Interviewer: What is the target, and where does the binder sit?

Designer: It is a bacterial CopC domain-containing protein. A nanobody is modelled against several of its strands and the adjoining loops. Every structure and every effect on binding here is computed, not measured.

Interviewer: The target sequence is: MKRVILSLLLIVAASSATLEGHAFLERAEPAVGSAVQQSPRQVGIWFSEEIEPALSTIQIFDASGKEVDKHDVHLDRSNHALLRISLQPLQVGTYKVVWRVGSIDTHVTKGSFTFRVVR

The starting nanobody, numbered sequentially along its chain, is: EVQLVESGGRLVRTGGSLRLSCAASGFTIDTYPPGWFRQAPGKEREVVAAINSVGGGTWHADFVKGRFTISRDNAKNTVYLQMNSLKPEDTAVYYCAAFGAATIDTEEDEGDYWGQGTQVTVSS

Backbone model:
């Protein structure tokens, strides 16, 4: 599918032009869509730009809709594009991470992803 | 039902002061306090001030630092914006918004609540 590569380049170029100054999720721990064998102590999300924590939230919900984070969202001490939040001990199950962040340029973006805790 | 109602916007002269209120209902503001935003005609909406959900510290945009102060009264479930030394460029509709007040959204991305806005006009 050689023509698919060309189409993807066009999409990326248009997205870049419209999203300057917006923070995007680059990676997470637990990783997007992953399964982990032990209850993670925290969620960390790396963004494409530096984050203002006062403009930002992260929430984690279990499958029943109960919030299982400690409401302690904060920047990493040495990386201001990394936002962290602590978790209660988690049972086996699927968890939804819902994030909303303001970059230091004050643009607000949002998204979500899941991870699972397995035996 | 979650609602945010702004009030206090009016016409003031350059150099004047004004206090805006954001009354919240349907949730308590202690964990997820509403922030203040503004939008001038023909401009994009911009964040003005917020309260950090951890520790309750405040944040103010550089263009209002030293002039505007966000505060809250949890007993009244209300967030305020004290606006001093107003300038014509502060003319805008001011909104409060709450993020993270919602429960889980199974299919749709809901969790943002916005007030209807209150007009602030600063005359020269």
């Amino acid at each position: 599918m050689k023509r698919v590569i060309l189409s993807l380049l066009l999409i990326v170029a248009a997205s870049s032009a419209t999203l300057e100054g917006h923070a995007f999720l680059e990676r997470a721990e637990p990783a997007v869509g992953s399964a982990v064998q032990q209850s993670p102590r925290q969620v960390g999300i790396w963004f494409s730009e530096e984050i203002e924590p006062a403009l930002s939230t992260i929430q984690i919900f279990d499958a029943s809709g109960k919030e299982v984070d400690k409401h302690d969202v904060h920047l990493d001490r040495s990386n201001h594009a990394l936002l962290r939040i602590s978790l209660q001990p988690l049972q086996v199950g699927t968890y939804k991470v819902v994030w909303r962040v303001g970059s230091i340029d004050t643009h607000v973006t949002k998204g979500s992803f899941t991870f699972r805790v397995v035996r | 039902e979650v609602q945010l109602v702004e009030s206090g916007g009016r016409l003031v002269r350059t150099g004047g002061s004004l206090r805006l209120s954001c009354a919240a209902s349907g949730f308590t503001i202690d964990t997820y306090p509403p922030g203040w935003f503004r939008q001038a005609p023909g401009k994009e909406r911009e964040v003005v001030a917020a309260i950090n959900s951890v520790g309750g510290g405040t944040w103010h945009a550089d263009f209002v630092k030293g002039r505007f102060t966000i505060s809250r009264d949890n007993a009244k479930n209300t967030v305020y914006l004290q606006m001093n030394s107003l300038k014509p460029e502060d003319t805008a509709v001011y909104y409060c918004a709450a993020f993270g007040a919602a429960t889980i959204d199974t299919e749709e991305d809901e969790g943002d609540y916005w007030g209807q806005g209150t007009q602030v006009t600063v005359s020269s």

The first mutant has Y32E in CDR1 and G100R in CDR3. Y32 hydrogen-bonds to target Q59, E67 and H71, and G100 makes a backbone hydrogen bond with Q59. What happens?

Designer: It ranks worse. E32 only grazes target T57, and the arginine finds no steady partner. New backbone bonds to target K96 apparently cannot replace those lost.

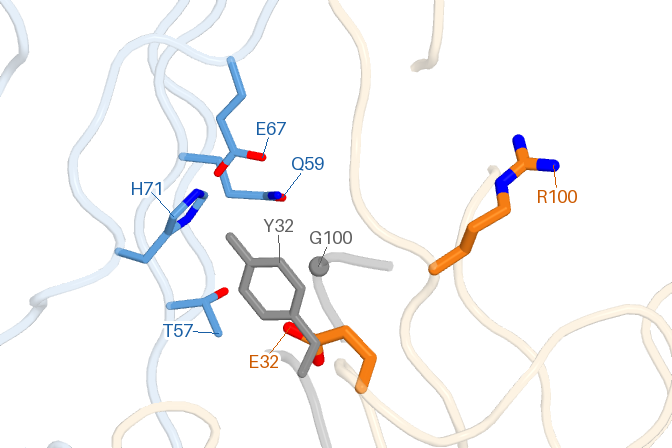
Y32E and G100R near target T57, Q59, E67 and H71, with old side chains gray, new ones orange and target residues blue. Throughout, dashed lines are the polar contacts of just the one model drawn; only those that persist from model to model count as bonds in the text.

Interviewer: What about V54S, G57R and I104S? V54 rests on target D72 and V73, I104 on F61 and G65, and G57 has no stable contact.

Designer: Computed binding goes down sharply, and no reliable pose emerges. Trading two hydrophobic side chains for serine may be responsible.

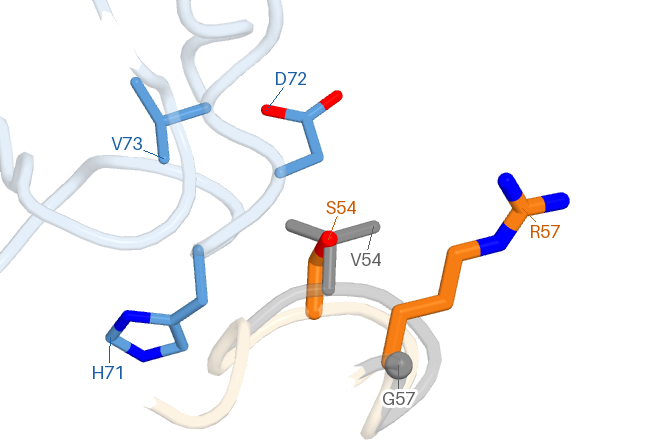
V54S and G57R, overlaid on the earlier pose, near target H71, D72 and V73.

Interviewer: And T31I with F99Y? T31 lies against target H71, while F99 skims T57 and R100.

Designer: The calculation favors this pair, which becomes the incumbent. I31 keeps the histidine contact, and Y99 packs against target L55 and R100. Fuller packing is a plausible reason.

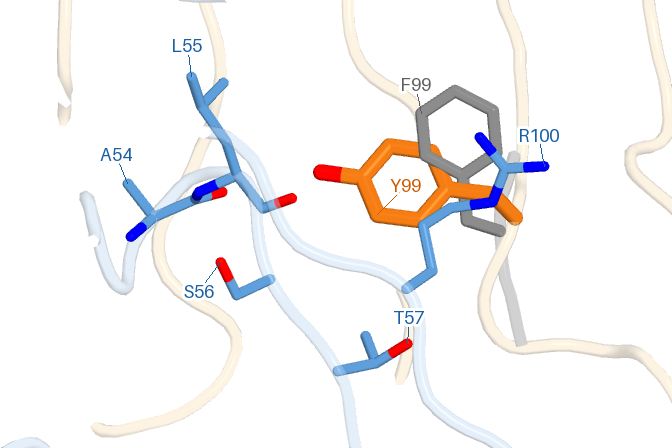
F99Y beside target L55, T57 and R100.

Interviewer: Next come P34V, Y99L and G100P. P34 has no steady contact, Y99 has that packing, and G100 bonds to target Q59.

Designer: The mutant ranks better, and all three carry forward. The pose shifts: L99 stays on target R100, binder P33 meets target T57, P100 makes only light contact, and V34 has no steady partner. Proline may stiffen CDR3 usefully, though its effect is not isolated.

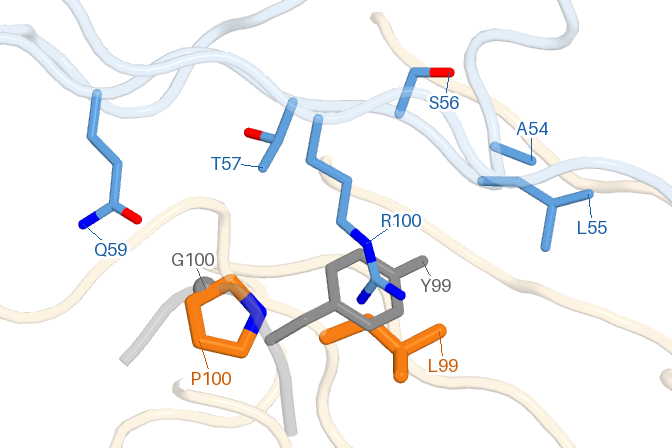
Y99L and G100P near target T57, Q59 and R100.

Interviewer: How do G56S and I104S fare? G56 pairs backbone to backbone with target A54 and V73, and I104 touches target G65.

Designer: They are strongly disfavored, leaving the nanobody without a dependable placement. Serine might disturb the close backbone approach at 56, remove useful bulk at 104, or both.

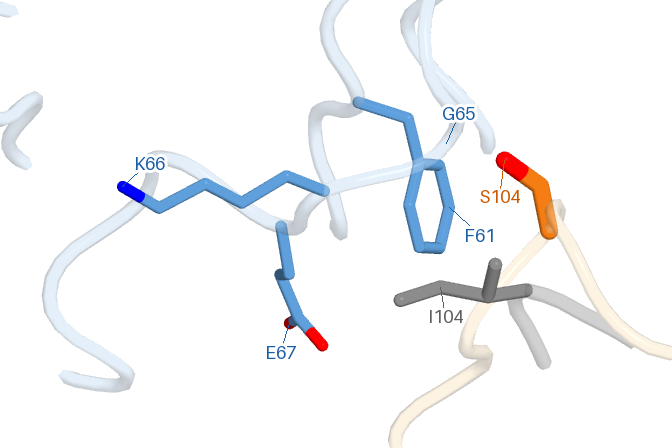
I104S, overlaid on the earlier pose, near target F61 and G65.

Interviewer: Suppose I104S comes with P100R instead. I104 touches target G65, and P100 brushes T57, Q59 and R100.

Designer: That ranks far worse. S104 loses contact, the arginine only grazes the target, and binder N52 loses its bonds to the backbone of target P53 and S56. Positive charge may be unwelcome beside target R100 and K110.

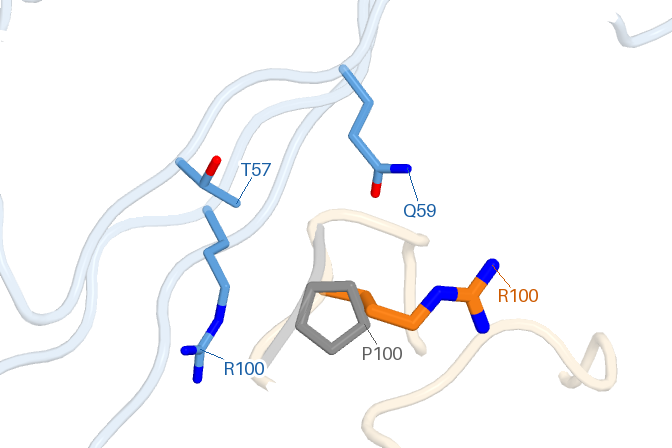
P100R near target T57, Q59 and R100.

Interviewer: What of L99H and I104R, replacing residues that lean on target R100 and G65 respectively?

Designer: Computed binding falls steeply. H99 adds a hydrogen bond to target R100 and R104 reaches K96, but binder W59 leaves target L55 and A101 leaves V98. The polar newcomers seem poor compensation for lost hydrophobic packing.

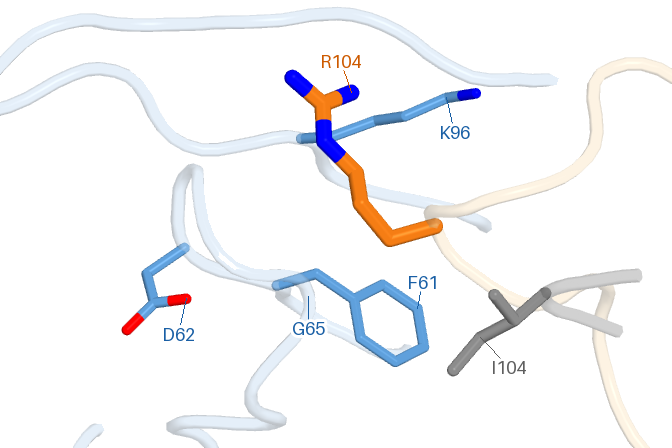
I104R near target G65 and K96, with the old binder overlaid on the new pose.

Interviewer: Then P33Y and G56N? P33 sits on target T57, and G56 has its backbone bonds to A54 and V73.

Designer: The calculation strongly disfavors them and settles on no trustworthy pose. Both substitutions add bulk where space is probably scarce.

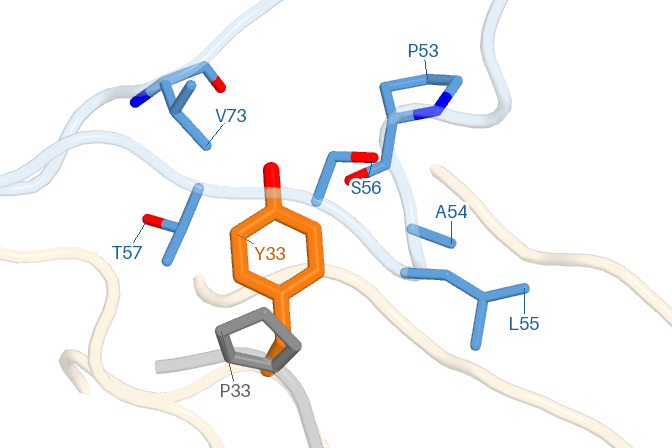
P33Y, overlaid on the earlier pose, near target L55 and T57.

Interviewer: Consider G55L, G56L and A101G. G55 skims target V73 and H74, and G56 has those same bonds. A101 makes a backbone bond with target Q59 and nestles against Q59, V98 and W99.

Designer: This mutant ranks far below the incumbent. The leucines find packing on target D72, P53 and V73, but the backbone bonds at 56 disappear. G101 keeps its bond and loses its packing, suggesting that alanine's methyl group matters.

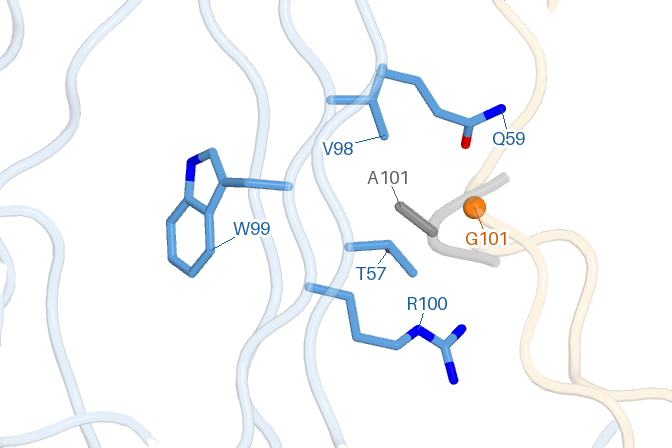
A101G beside target Q59, V98 and W99.

Interviewer: And G57Y with T103P? G57 just reaches target A54, and T103 has no stable contact.

Designer: Computed binding goes up, making this the incumbent. Y57 lies against target P53, A54 and H74 and hydrogen-bonds to the backbone of L75, although binder G56 loses its backbone bonds. The ring probably fills unused surface, while P103, still without a partner, could help through loop shape.

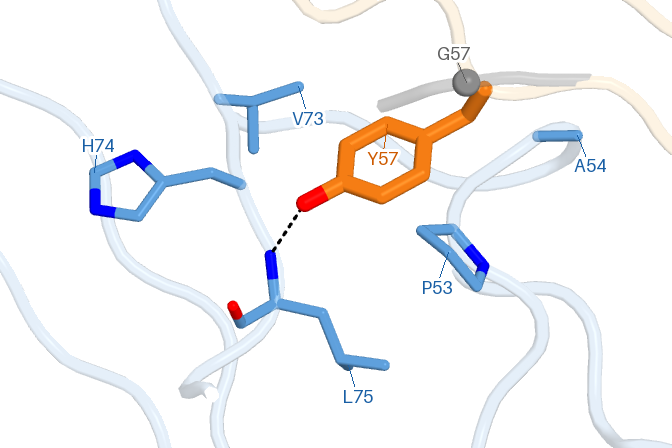
G57Y among target P53, A54, H74 and L75.

Interviewer: What follows from Y57S, A101N and A102Y? Y57 holds that loop patch. Both alanines make backbone bonds with target Q59 and touch V98, with A101 also on W99 and A102 on F61.

Designer: A large drop in computed binding. The pose moves, and all three new residues make only glancing contact. Larger side chains probably cannot fit where the alanines meet the strands, and serine cannot cover the tyrosine's patch.

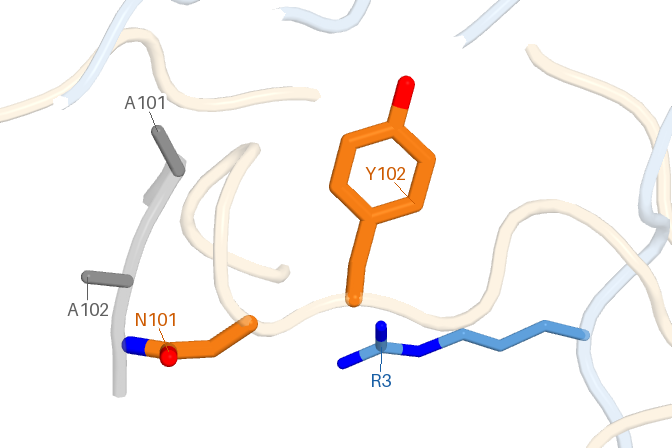
A101N and A102Y with target R3, the old binder overlaid on the new pose.

Interviewer: How about I31L, I51M and S53L? I31 contacts target H71, I51 grazes A54, and S53 has no steady partner.

Designer: They rank worse. Each position's contacts stay much the same, and binder P33 even gains target S56, so the contacts do not explain it.

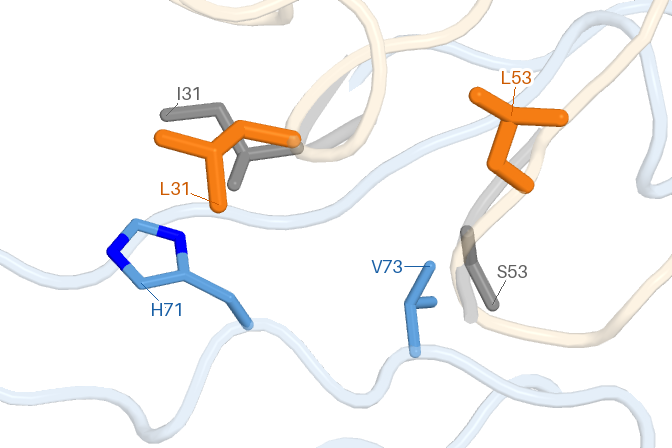
I31L and S53L near target H71 and V73.

Interviewer: Now Y32Q, P33W and P100A. P33 rests on target L55 and T57, while Y32 brushes Q59 and P100 brushes T57, Q59 and R100.

Designer: The set is heavily disfavored, with no convincing placement. Like the earlier tyrosine, tryptophan may be too large at 33, though neither appears alone.

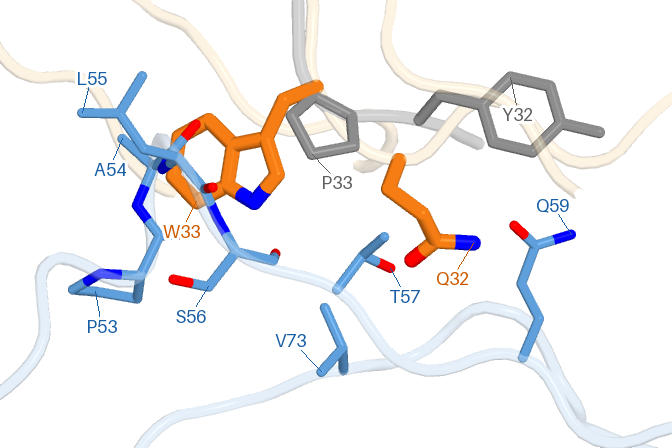
P33W and Y32Q, overlaid on the earlier pose, near target L55, T57 and Q59.

Interviewer: What about S53P, Y57R and P100R? S53 lacks a stable contact, Y57 covers its loop patch, and P100 touches the strands lightly.

Designer: The ranking is far worse. In a shifted pose, the new proline skims target H71 and R57 scarcely reaches P53 and A54. The arginine at 100 gains a backbone bond with target R100, apparently too little to offset losing the tyrosine's contacts.

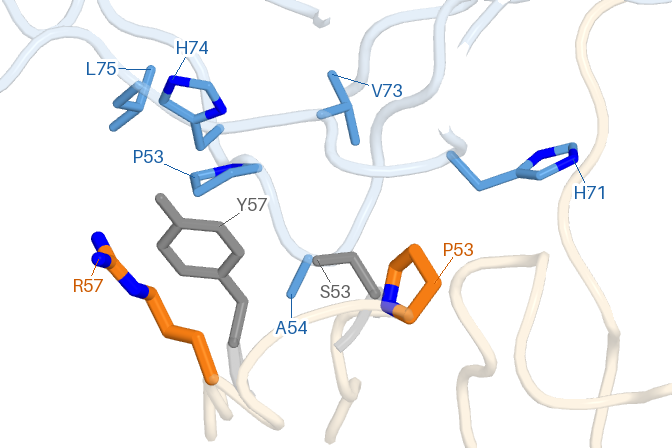
Y57R and S53P near target P53, A54, H71 and H74.

Interviewer: And A102P with D112P? A102 bonds to target Q59 and touches F61 and V98, while D112 forms a salt bridge with target K110.

Designer: Computed binding goes far down. The pose changes, with P102 against target V98 and K110 and P112 grazing R100. Proline has neither a backbone NH nor a charge, which likely explains the missing hydrogen bond and salt bridge.

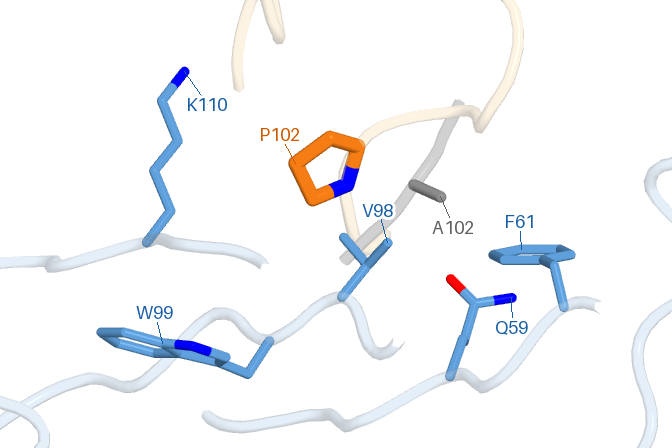
A102P near target Q59, F61, V98 and K110.

Interviewer: What if S53P and P100R come with Y57 intact? Again, S53 has no steady partner and P100 only light contacts.

Designer: The calculation still strongly disfavors them. Neither gains a firm contact, and binder A102 loses its hold on target Q59 and F61. Every mutant with arginine at 100 ranks lower, perhaps because of charge or altered loop shape.

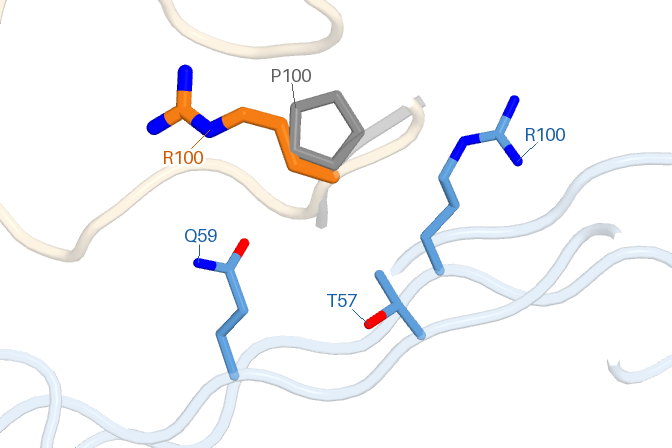
P100R beside target T57, Q59 and R100.

Interviewer: How do I31T and Y57F compare? I31 touches target H71, and Y57 has its packing and its bond to target L75.

Designer: They rank worse than the incumbent. T31 and F57 preserve the packing, but the hydrogen bond is gone. That points to the tyrosine hydroxyl, although reverting position 31 may also cost something.

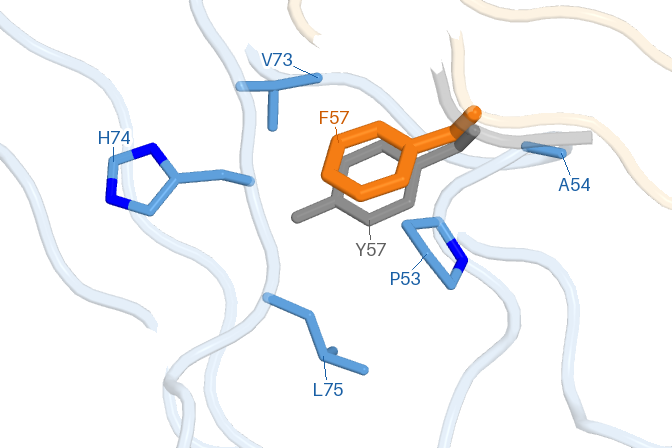
Y57F among target P53, A54, H74 and L75.

Interviewer: And Y57Q with D112T, changing that same tyrosine and the aspartate paired with target K110?

Designer: Computed binding drops greatly, and the pose becomes uncertain. Removing both the ring and the charge probably loosens two separate anchors.

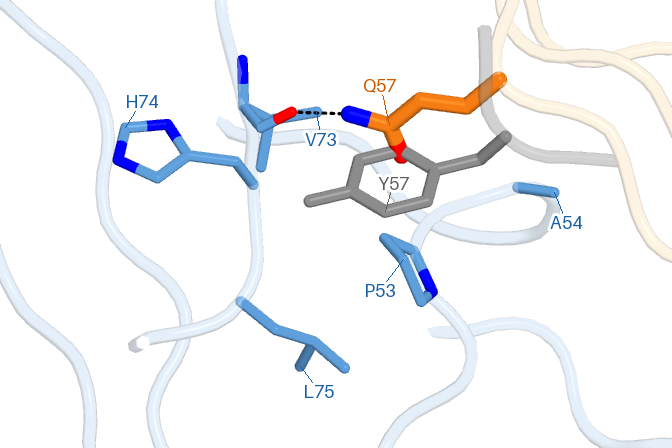
Y57Q, overlaid on the earlier pose, near target P53, A54, H74 and L75.

Interviewer: Which design comes out best overall?

Designer: The one carrying T31I, P34V, G57Y, F99L, G100P and T103P. It ranks far better than the start, with a confidently predicted interface. Its sequence is: EVQLVESGGRLVRTGGSLRLSCAASGFTIDIYPVGWFRQAPGKEREVVAAINSVGGYTWHADFVKGRFTISRDNAKNTVYLQMNSLKPEDTAVYYCAALPAAPIDTEEDEGDYWGQGTQVTVSS

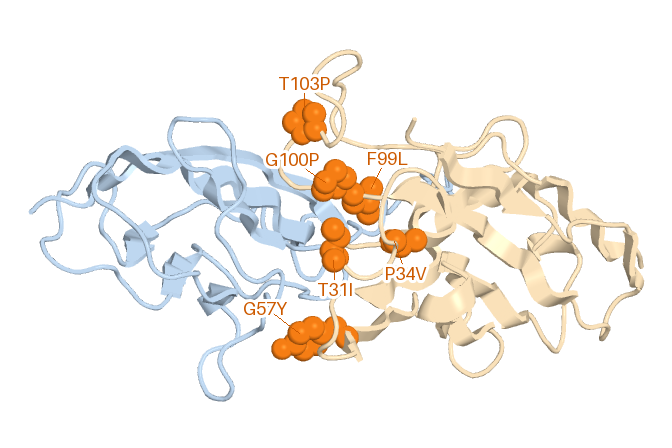
The final complex, with the target pale blue, the binder pale orange and side chains that differ from the start as orange spheres.

Interviewer: So what does this target want from a binder?

Designer: Along the target's loops, the predictions favor tyrosine at binder position 57, covering target P53, A54 and H74 and bonding to the L75 backbone. Binder N52 adds hydrogen bonds to the target backbone, while I31, V47, A50 and W59 supply packing.

Along the strands, they favor compact residues: binder P33 against target L55 and T57, and alanines at 101 and 102, whose backbones bond to target Q59 as they pack against V98, W99 and F61. Leucine at 99 rests on target R100, proline suits 100, and aspartate at 112 pairs with target K110.

They disfavor large rings at 33, arginine at 100, and replacing the binder's G56, Y57, I104, D112 or either of those alanines. Because the substitutions always come in groups, each single-position preference remains an inference.